# Side-chain changes in a minibinder against archaemetzincin

The surface covered by the binder comprised an exposed strand edge, a neighbouring histidine-rich helix and the surrounding loops of archaemetzincin, a zinc metalloprotease from Archaea. All structures and binding outcomes described here were computed, and none was measured.

Target sequence: MFLYLRPIGHIENTILSELIDPVNEAFGVLVKVDLPMDVPENAYDPGRGQYHSSKILEEMSETIPEDASHVLGITDVDLYVPQLNFVFGEASNKVAVISITRLRNEYYGLPKDYELFKNRIIKEAIHEIGHMFGFKHCPKKECVMHFSNSLEDTDTKSYRLCSKCQALF

Starting binder sequence: MTVSVAELRERLRALSEDEREEYLYELEEFYIENAEENDIYAVDGEFDEDEPVDLNGMSPEDFDQFVESVRREV

The two are predicted to dock like this:
């Protein structure tokens, strides 16, 4: 059984390859890269300029590989659910999705920083995969399972499970 | 129960620090007693502070995140 990384829309192969080792190290899982999926048109809200992440998860669920235990979608479109201004990611028990759009410094008019961008992507990916494995949010600010309501939350935490969370795995 | 982040912050700002802790404890107890069966979804992002949400329909993970969003500006 494999955890699949699925590009949703156009995603640079370097982003996908950078996730393989950190995810394997964090959860002890074999990782594969899936065939790309188009961003579902029915998820788009033109008033927000964003895509409904729950509808993306529904579409992902239609095409789960036979040897997949889990599928993590990676997209470069902005995501929402109705009660939030935006989401970094959303997870269910078998599929999850993250958006890299707001993880770039350029999104905020700041100088490009690829290392920061890469670290943010790894943190968000491991966080959503943790939900798929049944980890709850952790109160420790440095734990990867600490929630992210803002990018500051993401930048504060590491990409590692704390010792308490790791003992539960 | 349907409430927004802004509404709860307003209620908490009217309370002393000890009363805030008691209020949030009672809110958690209410959630535990009344939450619908929900075992599937976690979202990570920024709440719309003015949008009312149904607390009973939240997963435990989303409820914890909602409470933290309320706390941050109180």
């Amino acid at each position: 059984m494999f955890l699949y990384l699925r590009p949703i829309g156009h995603i640079e192969n370097t982003i996908l390859s950078e996730l393989i080792d950190p995810v394997n190290e964090a959860f002890g899982v074999l990782v594969k890269v899936d065939l790309p999926m188009d961003v579902p048109e029915n998820a788009y809200d033109p008033g927000r300029g964003q895509y409904h992440s729950s509808k993306i998860l529904e579409e992902m669920s239609e095409t789960i590989p036979e040897d997949a235990s889990h599928v993590l979608g990676i997209t470069d479109v902005d995501l929402y659910v109705p009660q939030l201004n935006f989401v970094f990611g959303e997870a269910s028990n078998k599929v999850a999705v993250i958006s890299i759009t707001r993880l770039r410094n350029e999104y905020y008019g700041l100088p490009k920083d690829y290392e920061l961008f890469k670290n943010r992507i790894i943190k968000e990916a491991i966080h959503e995969i943790g939900h798929m494995f049944g980890f709850k949010h952790c109160p420790k600010k440095e734990c990867v399972m600490h929630f992210s309501n803002s990018l500051e939350d993401t930048d504060t935490k590491s990409y590692r499970l704390c010792s308490k969370c790791q003992a539960l795995f | 129960m349907t409430v927004s982040v802004a509404e709860l912050r307003e209620r908490l700002r009217a309370l002393s620090e000890d009363e805030r802790e008691e209020y949030l404890y009672e809110l958690e107890e209410f959630y535990i007693e009344n939450a619908e069966e929900n075992d599937i979804y976690a979202v990570d992002g920024e709440f719309d502070e003015d949008e009312p949400v149904d607390l009973n329909g939240m997963s435990p993970e989303d409820f914890d995140q909602f409470v933290e969003s309320v706390r941050r500006e109180v």

The 74-residue starting design could not be placed reliably on the target. Each candidate was derived from, and compared with, the best design up to that point, termed the incumbent. Changes always refer to the binder.

## The binder strand and its flanking loops

As far as predicted binding went, the loop changes I40D, E46Q and D48N were together beneficial, and they were carried forward. A defined pose emerged, with backbone hydrogen bonds from Gln46 to target Asn85 and Phe86 and from Asn48 to target Gln83. Both new residues also bonded to Asn85, whereas Asp40 made little contact. Neutral amides may have suited this loop better than acids, although no change was isolated.

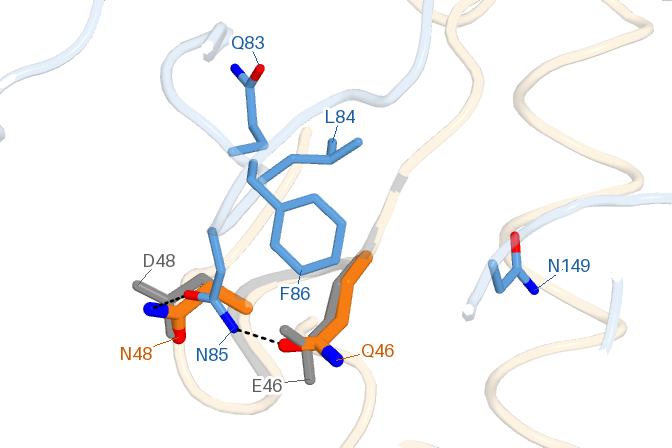
E46Q and D48N near target Gln83, Asn85 and Phe86, with old side chains in gray, new ones in orange and target residues in blue. Dashes in these pictures mark polar contacts in a single prediction; the description keeps to bonds found in a majority of the models.

The D44H variant's predicted affinity increased, making it the incumbent. In the binder strand, Asp44 had hydrogen-bonded to target histidines but lay close to the like-charged Glu128. His44 kept the backbone pairing with target Phe88 and Gly89 and bonded to Glu124, His127, Glu128, Lys157 and the Ser148 backbone. It probably replaced repulsion with polar complementarity.

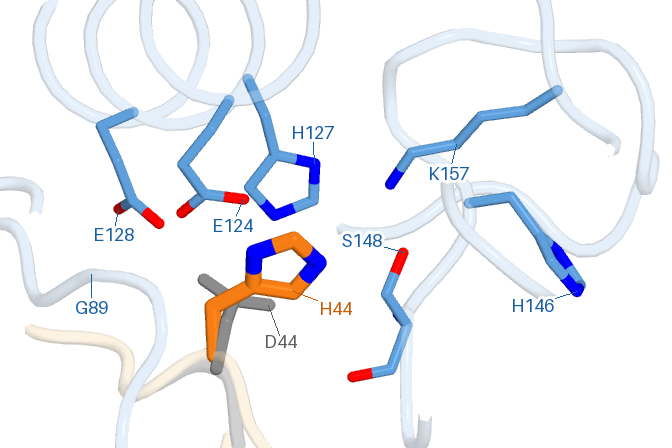
D44H among target Glu124, His127, Glu128, Ser148 and Lys157.

The variant carrying G45Y, Q46F and E51K was seemingly a far weaker binder, with no dependable modelled pose. Strand residue Gly45 had lain lightly against target Leu84, Phe86 to Phe88 and Phe147, where a tyrosine may not have fitted. Phe46 also removed an amide beside target Asn85, while Glu51 had been peripheral.

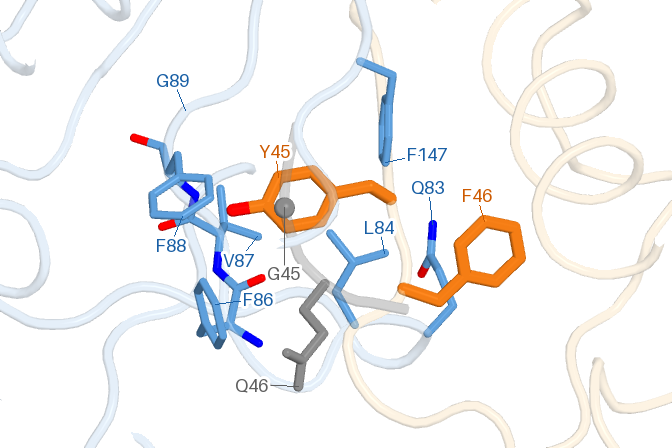
Q46F and G45Y overlaid on the incumbent's pose near target Leu84, Phe86, Phe88 and Phe147.

With A42W, the predicted association deteriorated. Like alanine, the tryptophan paired its backbone with target Ala91 and rested on His131, and it added packing against Ala91 and Ser92. However, hydrogen bonds from binder His44 to target His127 and from binder Glu61 to target His137 disappeared, suggesting that the bulky ring disturbed its neighbours.

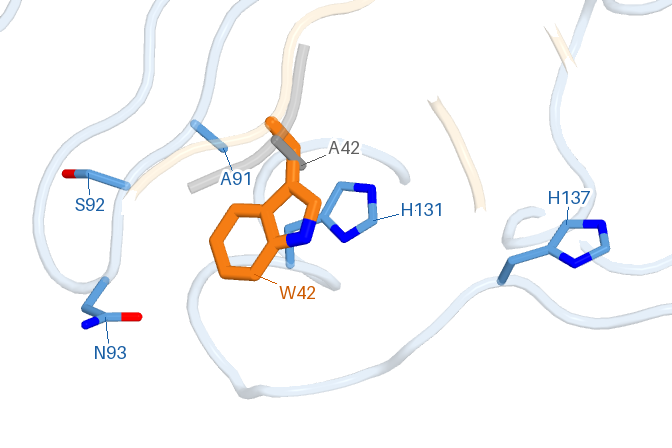
A42W beside target Ala91, Ser92 and His131.

For modelled binding, F47W was beneficial and was retained. Loop residue Phe47 had contacted target Leu84 and Phe147, with a backbone hydrogen bond to Asn149. Tryptophan preserved these interactions and also reached Gln83, so the larger ring probably covered this partly hydrophobic patch more fully.

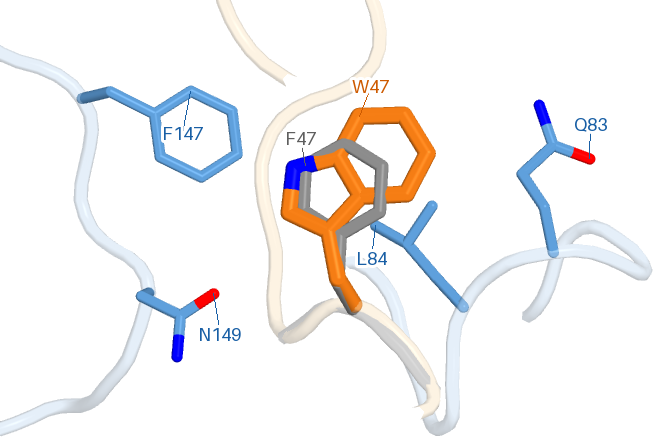
F47W with target Gln83, Leu84, Phe147 and Asn149.

## The outer loops and third helix of the binder

For the Y41T, N48Q and Q65R variant, predicted affinity decreased. Thr41 gave up the tyrosine's packing against target Leu57 and Ser92, and the longer Gln48 lost the hydrogen bond to Asn85. Arg65, in the third helix, gained a bond to target His127, but binder His44 lost its bonds to His127 and Glu128. Any of these shifts could have contributed.

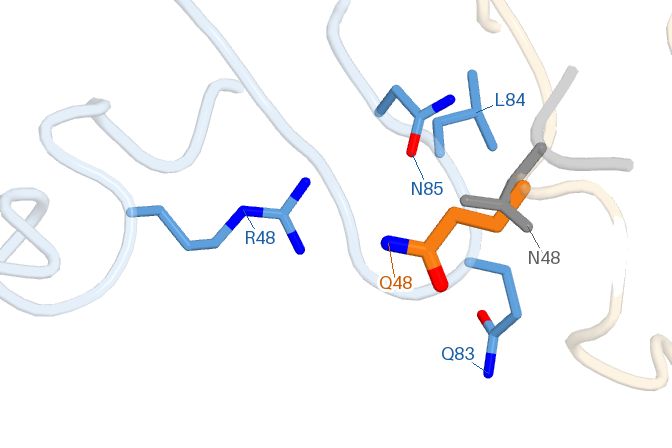
N48Q near target Gln83, Leu84 and Asn85.

Modelled with the target, the E51R and E61Q variant appeared to be a stronger binder and became the incumbent. Arg51 hydrogen-bonded to the backbone of target Pro82, which glutamate had only brushed, despite nearing the like-charged Arg48. Helical Gln61 stayed against target Lys136 but lost the glutamate's contacts with His131 and His137. These contacts did not readily explain the gain.

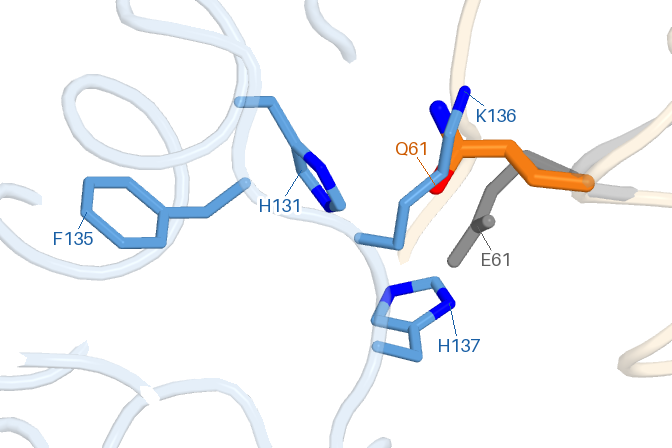
E61Q beside target His131, Lys136 and His137.

With G45A, N48D and V53A, the association seemed to deteriorate sharply, and the model no longer settled on a pose. The changes added a methyl group at position 45, restored an acid beside target Asn85 and shortened a side chain that had rested on target Gln83. Their effects could not be separated.

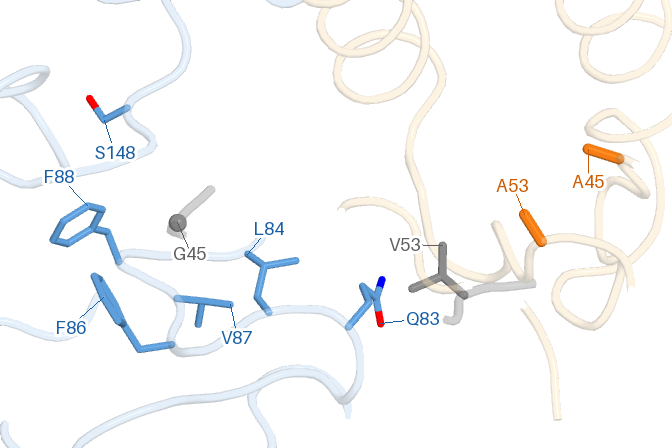
G45A and V53A overlaid on the incumbent's pose near target Gln83, Leu84 and Phe86.

In terms of predicted binding, the reversions D40I, Q46E and R51E were strongly detrimental. Ile40 forfeited the salt bridge that Asp40 had by then formed with target Lys136, and Glu51 lost the bond to Pro82. Glu46 kept its hydrogen bonds but no longer packed against target Asn85 or Asn149. Placing a charge against this uncharged loop may have added to the cost.

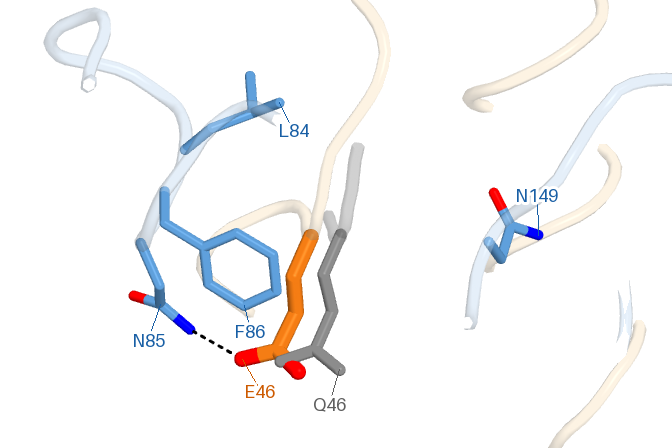
Q46E near target Asn85, Phe86 and Asn149.

The computed affinity of the Y41I, Q46L and N48F variant fell steeply, and no reliable pose remained. Tyr41 had been making only slight contact, whereas Gln46 and Asn48 had both bonded to target Asn85. Hydrophobic replacements probably left that polar site unsatisfied.

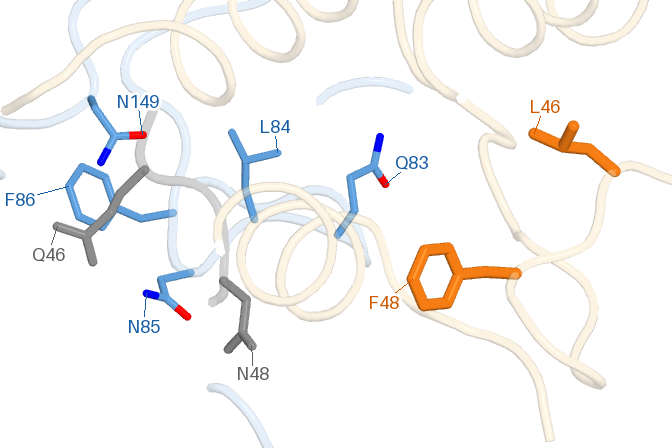
Q46L and N48F overlaid on the incumbent's pose near target Gln83, Asn85 and Phe86.

The variant with D39E, Y41T and S69F was seemingly a stronger binder in the model, and all three changes were kept. Thr41 settled against target Ser92, which tyrosine had only grazed, and Glu39 came marginally within its reach. Helical Phe69 met target Asn149, where serine had made no lasting contact. Y41T had earlier appeared in a poorer candidate, so its own contribution remained uncertain.

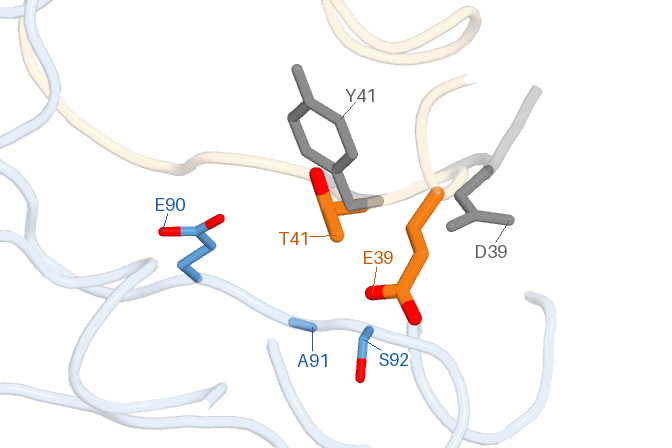
Y41T and D39E near target Glu90, Ala91 and Ser92.

With R51A, the predicted association held at about the same level, and the incumbent stayed. Alanine lost the bond to target Pro82, but escaped the like charge of Arg48 and contacted Gln83. These effects may have cancelled, and arginine appeared dispensable.

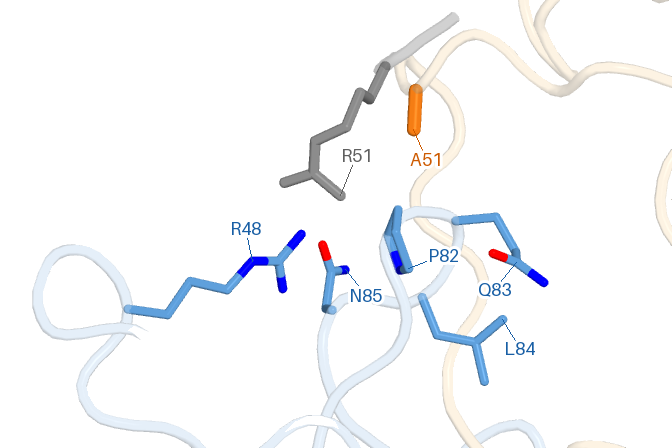
R51A near target Arg48, Pro82 and Gln83.

## The centre of the interface

As far as modelled binding went, T41Y, H44Y and Q65W were markedly detrimental together. Tyr44 made extensive contacts, including new hydrogen bonds to target Thr154, but lost those to His127 and Glu128. Trp65 gave up the glutamine's bond to target His137, and Tyr41 loosened the contact with Ser92. Added bulk apparently did not compensate.

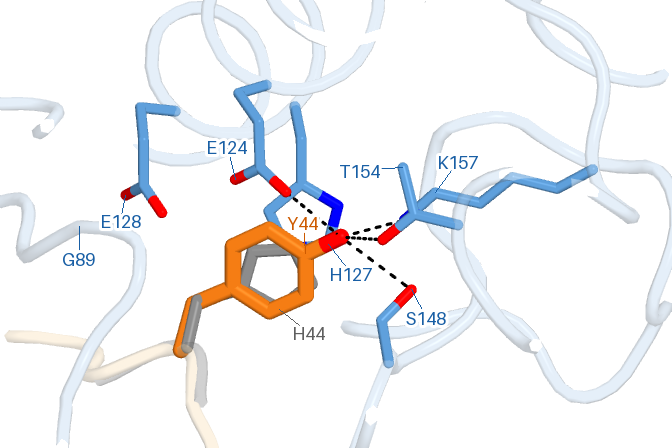
H44Y among target Glu124, His127, Glu128 and Thr154.

The A42I, H44N and G45T variant's predicted affinity decreased greatly. Ile42 reproduced the alanine's contacts, but Asn44 kept only Glu124 among the histidine's side-chain bonding partners. Thr45 pressed against target Leu84 and Val87 and bonded to the Phe86 backbone. Meanwhile, binder Gln46 lost its backbone pairing with Asn85 and Asp40 its salt bridge, suggesting a shifted strand.

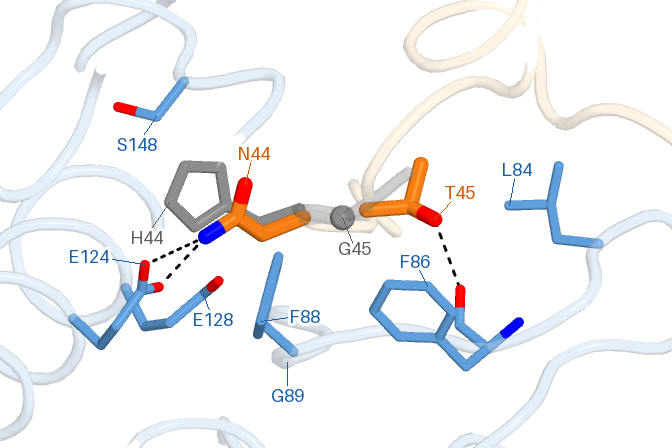
H44N and G45T near target Leu84, Phe86, Glu124 and Glu128.

The variant combining E39Q, G45L and Q61H appeared to be a much weaker binder and could not be modelled in a dependable pose. Glu39 had been marginal, and Gln61 had rested on target Lys136. Crowding at position 45 was a plausible cause, since every candidate replacing that glycine fared badly, although always alongside other changes.

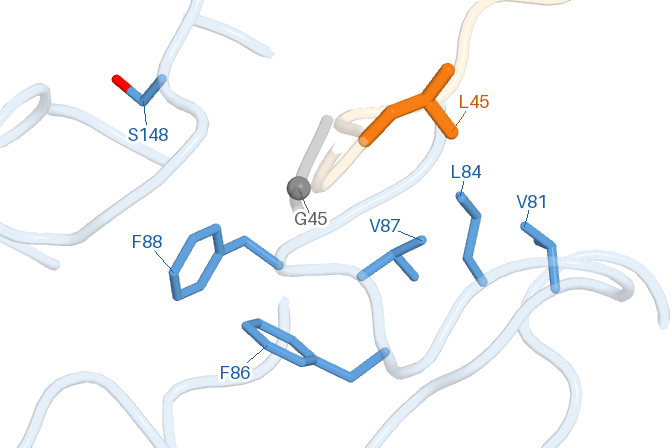
G45L overlaid on the incumbent's pose near target Leu84, Phe86 and Val87.

With H44L, the predicted association deteriorated severely. Leucine preserved the backbone pairing and lay against target Phe88, His127, Phe147 and Ser148, but all the histidine's side-chain hydrogen bonds were lost. This isolated change indicated that hydrophobic filling could not replace polar bonding in the pocket.

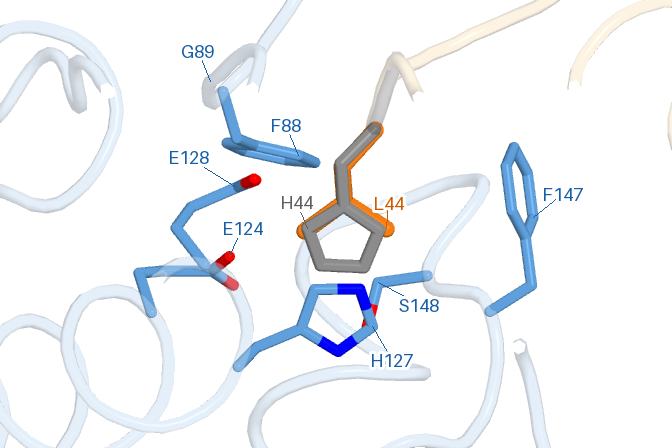
H44L among target Phe88, Glu124, His127 and Glu128.

## The complete interface

The best design carried D39E, I40D, Y41T, D44H, E46Q, F47W, D48N, E51R, E61Q and S69F. It had a confidently modelled interface and was predicted to bind far better than the starting design.

Final binder sequence: MTVSVAELRERLRALSEDEREEYLYELEEFYIENAEENEDTAVHGQWNEDRPVDLNGMSPQDFDQFVEFVRREV

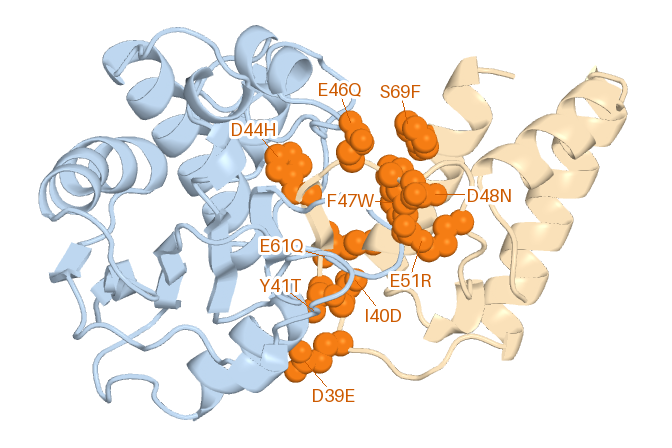
The final complex, with the target in pale blue, the binder in pale orange and side chains differing from the start as orange spheres.

The predictions favored a binder whose residues 42 to 48 ran along the target's strand edge and adjoining loop, pairing backbones with Ala91, Gly89, Phe88, Phe86, Asn85 and Gln83. The clearest side-chain preferences were histidine at 44 for the polar pocket around target Glu124, His127 and Glu128, tryptophan at 47 for target Leu84 and Phe147, and alanine over tryptophan at 42.

Combined changes gave less direct support to glycine at 45, glutamine at 46 and asparagine at 48 beside target Asn85, and aspartate at 40 opposite target Lys136. Position 51 tolerated either arginine or alanine. The predictions disfavored bulk at 42, any tested side chain at 45, and acidic or hydrophobic residues at 44, 46 and 48.